# Fitting a nanobody to a VRR-NUC domain

An arginine on one of the target's helices is the most distinctive residue of this site, with the starting nanobody's framework and CDR3 loop both reaching it. The target is a VRR-NUC domain-containing protein from Eubacteriales.

Target sequence: MTAPATSHKESYYQAKILQWLKRTYPAAFIWKAAAGPYSQGGIPDICAIIDGHFYGFEVKRPEGGRLSKLQELTIQKINAAGGTAAVVSYPADCQRIIEGAIQ

Starting nanobody: DVQLVESGGGLVQAGGSLGLSCAASGTISSVNIMGWYRQAPGKQREMVATSTYGGVTNYADSAKGRFTISRDNAKNTVYLQMNSLKPEDTAVYYCNYLSLLAPRPKAEYWGQGTQVTVSS

Predicted complex (target, then binder):
């Protein structure tokens, strides 16, 4: 058996996570942030309200996506405000975070 | 790396109370989820209670109304107050720490566990 190719563009991982969220939480309100590549607030790529709780998922490629300082500060602000924001690559990362924040 | 030090386990009679604590040290992220999980003999590990850094709590159905999670972010410490204990609460209780900023694979850490035994 040959190992599959493991590297994709960030947009591939975003699409997989978005698809999984919509399938797994059909009552959730889910959107992609319209942030620019710089200075537009560092808002996570995928935002969701699930059972009344805000989530922000900053999607990075598993093999070395870098978190900008603005993205890091925004994640910190969201978490301090009572939401849950985190760096993710796969749907399983999102699942683990959601389980930790709500049932 | 994060180290977790659990305390507060022991033997208690049914109907009694115990308080658990877990202090995190090392490379602590400013954003994390901490919580308590338990594993009884022959059973899978299950969530008991979690707390986000911002103080949002989550409880398993079996814990609601009897257990209270709290945290002190200044001490990087999470607590579990367990009241009205039942023999079915007997398990090893594990502290869990999930970093929301750490690079994978070092996002999640577990304590070594503390035994809680509830006698009838």
């Amino acid at each position: 058996m040959t190992a599959p190719a493991t590297s994709h563009k960030e947009s591939y991982y975003q699409a997989k996570i978005l698809q999984w969220l919509k399938r797994t939480y059909p009552a959730a309100f889910i959107w992609k942030a319209a942030a620019g590549p710089y200075s537009q607030g560092g808002i996570p790529d995928i935002c969701a309200i699930i059972d009344g709780h805000f989530y922000g998922f900053e999607v990075k490629r598993p093999e070395g996506g870098r978190l900008s300082k603005l993205q890091e500060l925004t994640i910190q602000k969201i978490n301090a405000a009572g939401g849950t924001a985190a760096v993710v690559s796969y749907p399983a990362d999102c699942q683990r975070i959601i389980e930790g924040a709500i049932q | 790396d994060v180290q977790l030090v659990e305390s507060g386990g022991g033997l208690v009679q049914a109907g009694g109370s115990l308080g658990l604590s877990c202090a995190a040290s090392g490379t602590i992220s400013s954003v994390n989820i901490m919580g308590w999980y338990r594993q009884a003999p022959g059973k899978q590990r299950e969530m008991v209670a979690t707390s986000t850094y911002g103080g949002v709590t989550n409880y398993a159905d079996s814990a609601k109304g009897r257990f209270t999670i709290s945290r002190d972010n200044a001490k990087n410490t999470v607590y579990l107050q367990m009241n009205s204990l039942k023999p079915e609460d007997t398990a090893v209780y594990y502290c869990n720490y999930l970093s929301l900023l750490a690079p994978r694979p070092k996002a999640e850490y577990w304590g070594q566990g503390t035994q809680v035994t509830v006698s009838s």

Every structure here, and every verdict on whether a mutation helps or hurts binding, is computed rather than measured. Numbering runs sequentially along each chain and follows no antibody scheme. Each step mutates the best binder so far, the incumbent, and is compared with it.

## Step 1: Positions 58 and 101

The binder gets threonine in place of Asn58 and arginine in place of Leu101. Asn58, in CDR2, hydrogen-bonds to the backbone of the target's C-terminal tail, while Leu101, in CDR3, rests on target Glu72 and Ile75.

The pair is predicted to compromise binding severely, so the starting design stays. The model cannot place this variant reliably, which leaves no new contacts to read and no way to divide the blame.

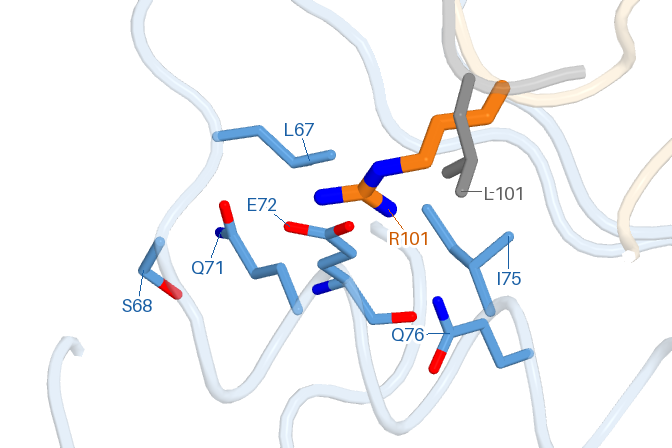
Arginine in place of Leu101, overlaid on the earlier pose near target Glu72 and Ile75, with the old side chain gray, the new one orange and target residues blue. Dashes in these pictures mark polar contacts in a single prediction; some don't hold up in repeat predictions, and the text doesn't count them.

## Step 2: Positions 102 and 108

Next come leucine in place of Ala102, which has no stable contact, and aspartate in place of Glu108, which forms a salt bridge with target Arg96.

Once these are introduced, the nanobody becomes a tighter binder in the model, and both carry forward. Asp108 keeps the bridge, and Leu102 only grazes target Val87. Binder Ile33 moves onto target Ile97, and framework Tyr37 picks up target Gly100 and Ile102. The shorter acid may seat the binder better, but neither mutation is tested alone.

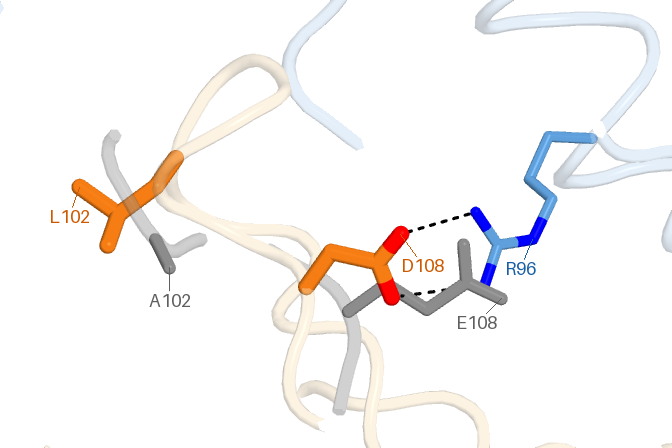
Aspartate in place of Glu108 and leucine in place of Ala102, with target Arg96.

## Step 3: Position 54

This step puts asparagine in place of Gly54, a CDR2 residue with no lasting hold on the target.

The mutation is expected to weaken the complex greatly and is dropped. Asn54 does hydrogen-bond to the backbone of target Asn79, but the new Ile33 and Tyr37 contacts disappear. In this background, gaining that bond seems to disturb the fit elsewhere.

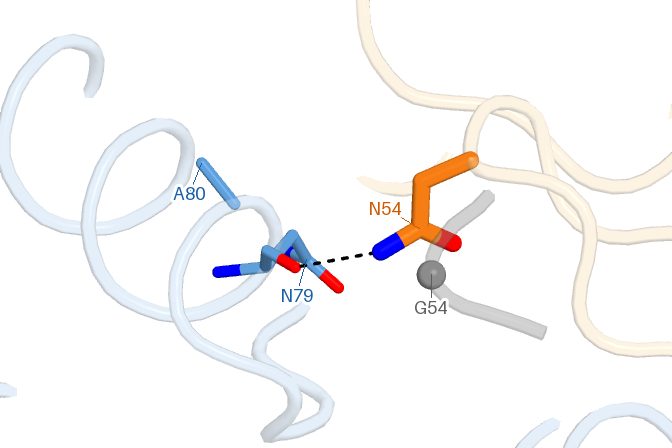
Asparagine in place of Gly54, with target Asn79 and Ala80.

## Step 4: Positions 58 and 108

Here we have glycine in place of Asn58 and serine in place of Asp108. In the incumbent, Asn58 bonds to the backbone of target Ile98 and lies against Glu99, while Asp108 pairs with target Arg96.

Binding appears to suffer badly in the prediction, and the incumbent stands. Neither new residue holds on to the target, and binder Tyr37 loses its hydrogen bonds to Arg96 and Gly100. Removing two polar anchors together is the likely cause.

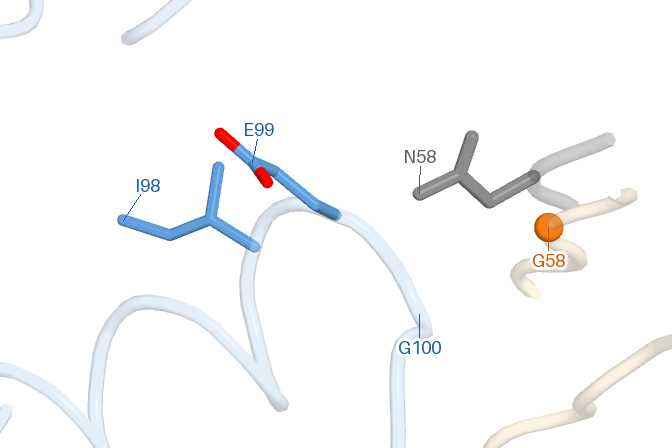
Glycine in place of Asn58, with target Ile98, Glu99 and Gly100.

## Step 5: Position 98

The mutation is tyrosine in place of Leu98, a CDR3 residue lying against target Arg96.

With it, the nanobody is modelled as a tighter binder and becomes the incumbent. Tyr98 covers both Arg96 and Ile97 of the target, and binder Arg104 gains a hydrogen bond to the backbone of target Ala92. A broad aromatic ring plausibly suits the surface formed by an arginine's long side chain and the neighboring isoleucine.

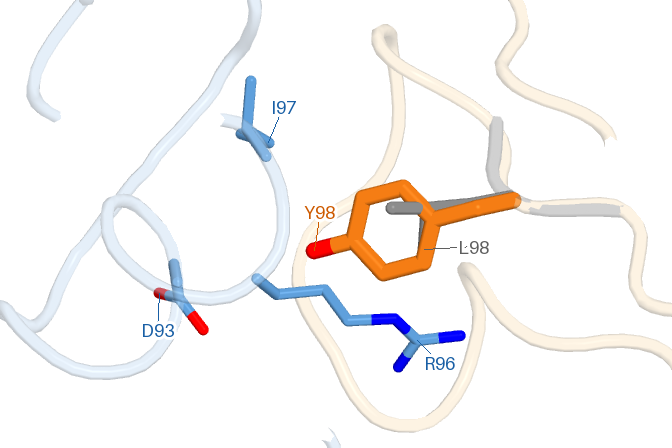
Tyrosine in place of Leu98, with target Asp93, Arg96 and Ile97.

## Step 6: Positions 104 and 108

Now take lysine in place of Arg104 and asparagine in place of Asp108. Arg104 contacts target Ala92 and bridges to Asp93, despite sitting near the like-charged Arg96. Asp108 bridges to that target arginine.

The pair is expected to weaken the complex substantially and is discarded. Lys104 hardly reaches Asp93, and Asn108 offers Arg96 only a neutral hydrogen bond. Both substitutions look conservative, yet together they remove two salt bridges, which probably explains the loss.

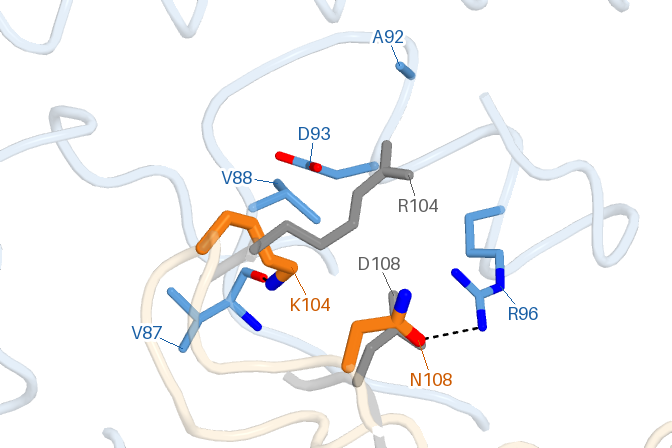
Lysine in place of Arg104 and asparagine in place of Asp108, with target Ala92, Asp93 and Arg96.

## Step 7: Position 54

Asparagine in place of Gly54, which has no steady contact, is tried again, now with Tyr98 present in the binder.

By the computation, the mutation appears to be neutral, and the incumbent stays. Asn54 again bonds to the backbone of target Asn79, but the Ile33 and Tyr37 contacts survive, and only the Arg104 bond to target Ala92 goes. The contrast with step 3 suggests that Tyr98 makes the pose more tolerant.

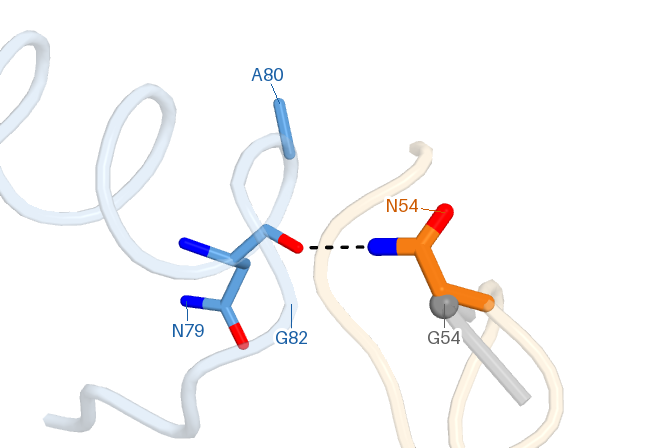
Asparagine in place of Gly54, with target Asn79, Ala80 and Gly82.

## Step 8: Positions 56 and 100

This variant has isoleucine in place of Val56, which rests on target His53, and proline in place of Leu100. The leucine lies against target Ala86 and Ile97 and makes a main-chain hydrogen bond with Val87.

The result is a much weaker binder in the model, and it is rejected. Ile56 still meets His53, and Pro100 keeps Ala86 and the main-chain bond. However, both Pro100 and binder Ile33 lose target Ile97. That lost hydrophobic packing is the likelier culprit, though the proline is not tested separately.

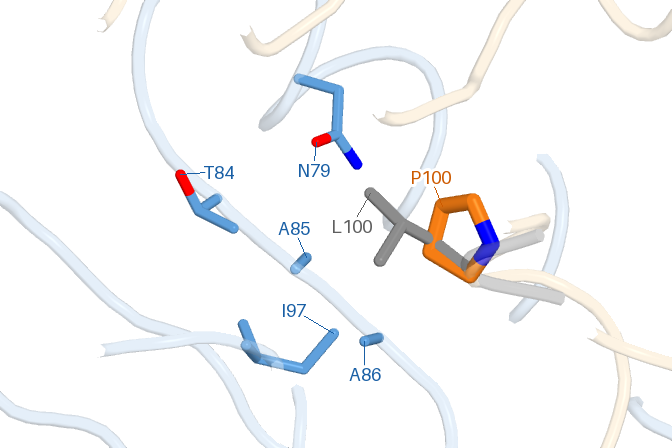
Proline in place of Leu100, with target Ala85, Ala86 and Ile97.

## Step 9: Position 56

This step tries arginine in place of Val56, the CDR2 residue against target His53.

The mutation is expected to leave the strength of the complex about unchanged and is not adopted here. Arg56 keeps the packing and hydrogen-bonds to target His53 and Tyr55, while binder Arg104 lets go of target Ala92. The new bonds may do little more than repay the cost of desolvating and ordering a long, charged side chain.

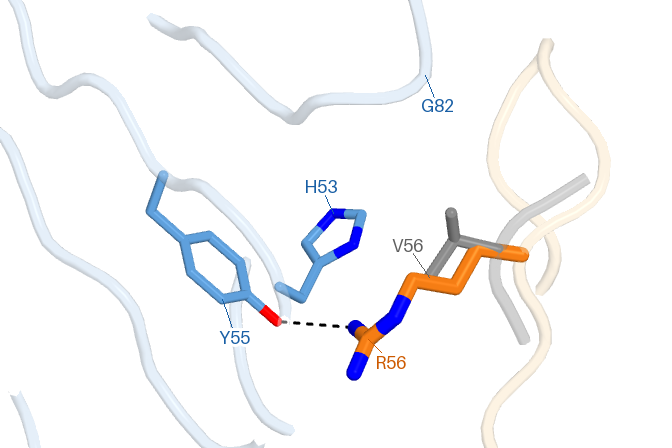
Arginine in place of Val56, with target His53, Tyr55 and Gly82.

## Step 10: Positions 102 and 108

The binder receives phenylalanine in place of Leu102, which skims target Val87, and glutamate in place of Asp108, the partner of target Arg96.

The pair is predicted to compromise binding, so the incumbent holds. Glu108 keeps the salt bridge and Phe102 brushes target Glu72, but the pose moves, and framework Tyr37 and Arg45 lose target Ile102. This partly reverses step 2 and would fit a preference for the shorter acid, although the bulky phenylalanine could equally be responsible.

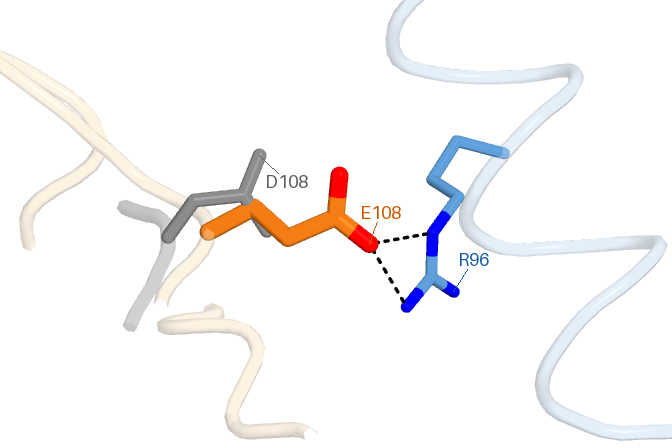
Glutamate in place of Asp108, with target Arg96.

## Step 11: Positions 52, 96 and 104

The mutations are arginine in place of Thr52, aspartate in place of Asn96 and valine in place of Arg104. Thr52 only brushes target Thr84, binder Asn96 hydrogen-bonds to target Arg96, and Arg104 bridges to target Asp93.

With these in, the nanobody is predicted to be a far weaker binder, and none is kept. Arg52 bonds to target His53 and Thr84, but Asp96 scarcely meets Arg96 despite the opposite charge. Val104 merely rests on Asp93, and the binder shifts. The new bonds apparently cannot make up for the loosened grip on that helix.

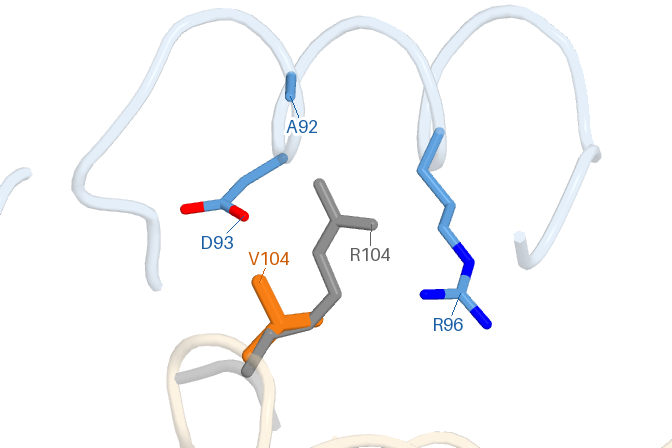
Valine in place of Arg104, with target Ala92, Asp93 and Arg96.

## Step 12: Positions 58 and 101

Here it is lysine in place of Asn58, which bonds to the backbone of target Ile98, and arginine in place of Leu101, which nestles against target Leu67, Glu72 and Ile75.

The pair is expected to weaken the complex sharply and is set aside. Lys58 keeps the backbone bond, and Arg101 forms a salt bridge with Glu72 but gives up Leu67 and Ile75. An ion pair seems a poor trade for that hydrophobic contact, though the lysine may contribute too.

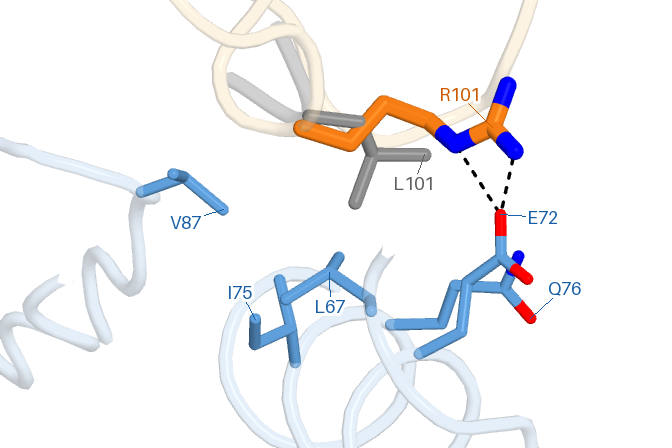
Arginine in place of Leu101, with target Leu67, Glu72 and Ile75.

## Step 13: Position 101

The sole mutation is valine in place of Leu101, the residue spanning target Leu67, Glu72 and Ile75.

In the calculation, it appears to compromise binding heavily, and leucine stays. Val101 reaches only Leu67. Because nothing else is mutated, this is good evidence that hydrophobicity alone is insufficient: the patch probably needs leucine's length and shape as well.

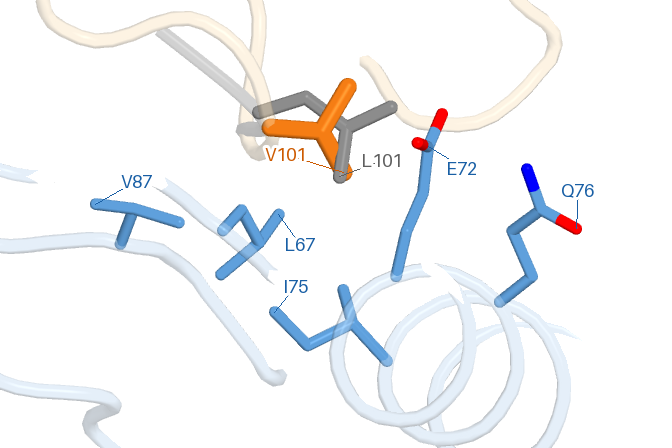
Valine in place of Leu101, with target Leu67, Glu72 and Ile75.

## Step 14: Positions 56 and 104

This step introduces asparagine in place of Val56, which leans on target His53, and proline in place of Arg104, which engages target Ala92 and Asp93.

The modelled binder becomes much weaker, leaving the incumbent in place. Asn56 makes only glancing contacts, Pro104 touches Asp93 with no charge to offer, and the pose slides. As in steps 6 and 11, the missing bridge to Asp93 is a suspect, though each time other mutations come with it.

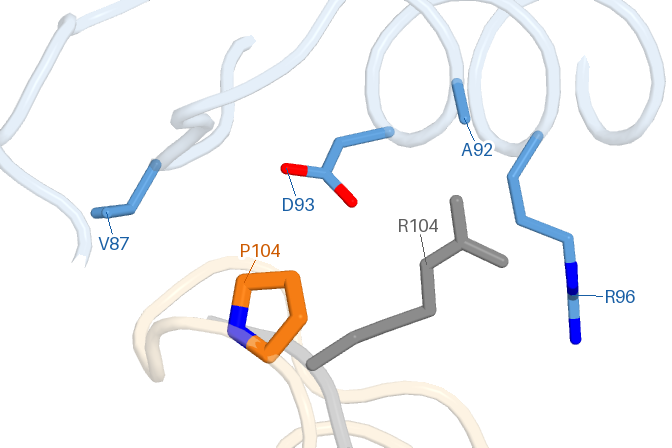
Proline in place of Arg104, with target Ala92, Asp93 and Arg96.

## Step 15: Positions 98 and 101

Now consider arginine in place of Tyr98, which covers target Arg96 and Ile97, and isoleucine in place of Leu101, which sits on target Leu67, Glu72 and Ile75.

The pair is expected to weaken the complex drastically and is not kept. No trustworthy pose emerges, so any explanation is a guess. Arg98 would put a positive charge beside the target's arginine, and isoleucine, beta-branched like valine, may fit the leucine's spot poorly.

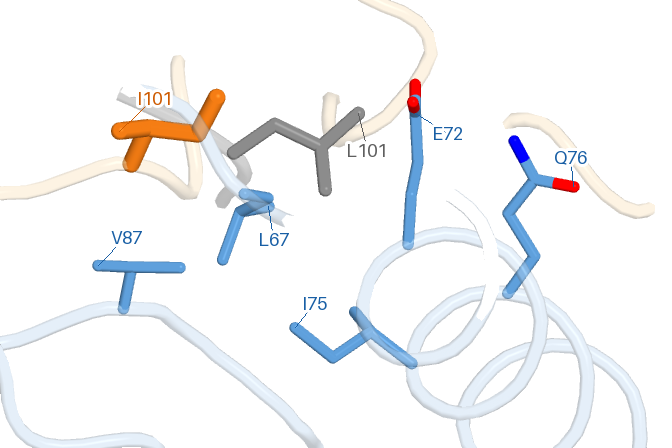
Isoleucine in place of Leu101, with target Leu67, Glu72 and Ile75.

## Step 16: Positions 54, 56 and 99

This variant combines asparagine in place of Gly54, arginine in place of Val56 and asparagine in place of Ser99. Of the old residues, only Val56 has a steady contact, with target His53.

The combination is predicted to boost binding, and all three are kept. Asn54 bonds to the backbone of target Asn79, Arg56 both packs and hydrogen-bonds with His53, and Asn99 has no stable partner. The first two were each neutral on this incumbent, so they may cooperate, or Asn99 may help shape CDR3. The contacts do not settle which.

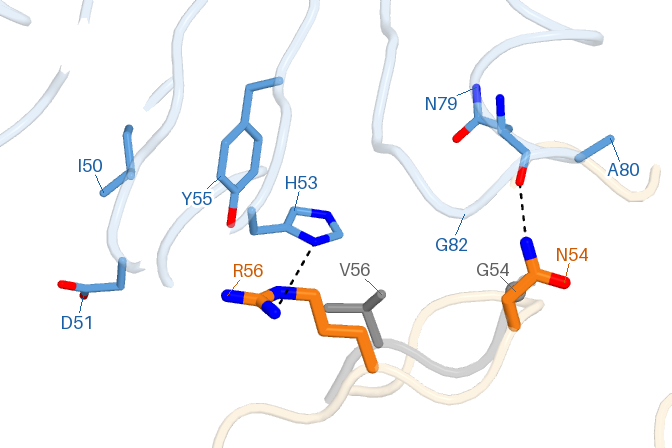
Arginine in place of Val56 and asparagine in place of Gly54, with target His53, Tyr55 and Asn79.

## The resulting design

The step 16 variant is the overall best, with a confidently modelled interface and much better predicted binding than the start. It carries the mutations from steps 2, 5 and 16.

Final nanobody: DVQLVESGGGLVQAGGSLGLSCAASGTISSVNIMGWYRQAPGKQREMVATSTYNGRTNYADSAKGRFTISRDNAKNTVYLQMNSLKPEDTAVYYCNYYNLLLPRPKADYWGQGTQVTVSS

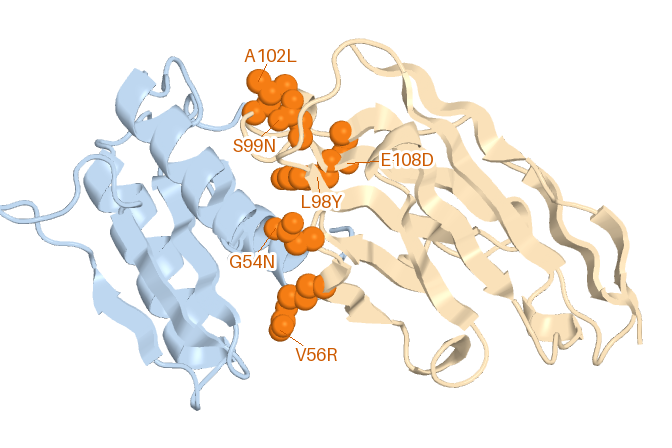
The whole final complex, with the target pale blue, the binder pale orange and the side chains that differ from the start as orange spheres.

## What this target wants

The predictions favor a binder built around target Arg96, with an aromatic ring at binder position 98 covering it and Ile97, an acid at 108 (aspartate in the best designs), and hydrogen bonds from Tyr37 and Asn96. They also favor arginine at binder position 104 to pair with target Asp93.

On the hydrophobic surfaces, the models prefer leucine at binder position 100, against target Ala86 and Ile97, and at 101, against Leu67 and Ile75. The best design also keeps binder Asn58 bonded to the target's backbone and the framework against target Gly100 and Ile102. Binder Asn54 and Arg56 show a predicted gain only together and with Asn99.

The predictions argue against shortening Leu101 and, less cleanly, against making it charged, putting proline at 100 or giving up the salt bridges. A new polar contact tends not to pay when existing packing is lost along the way.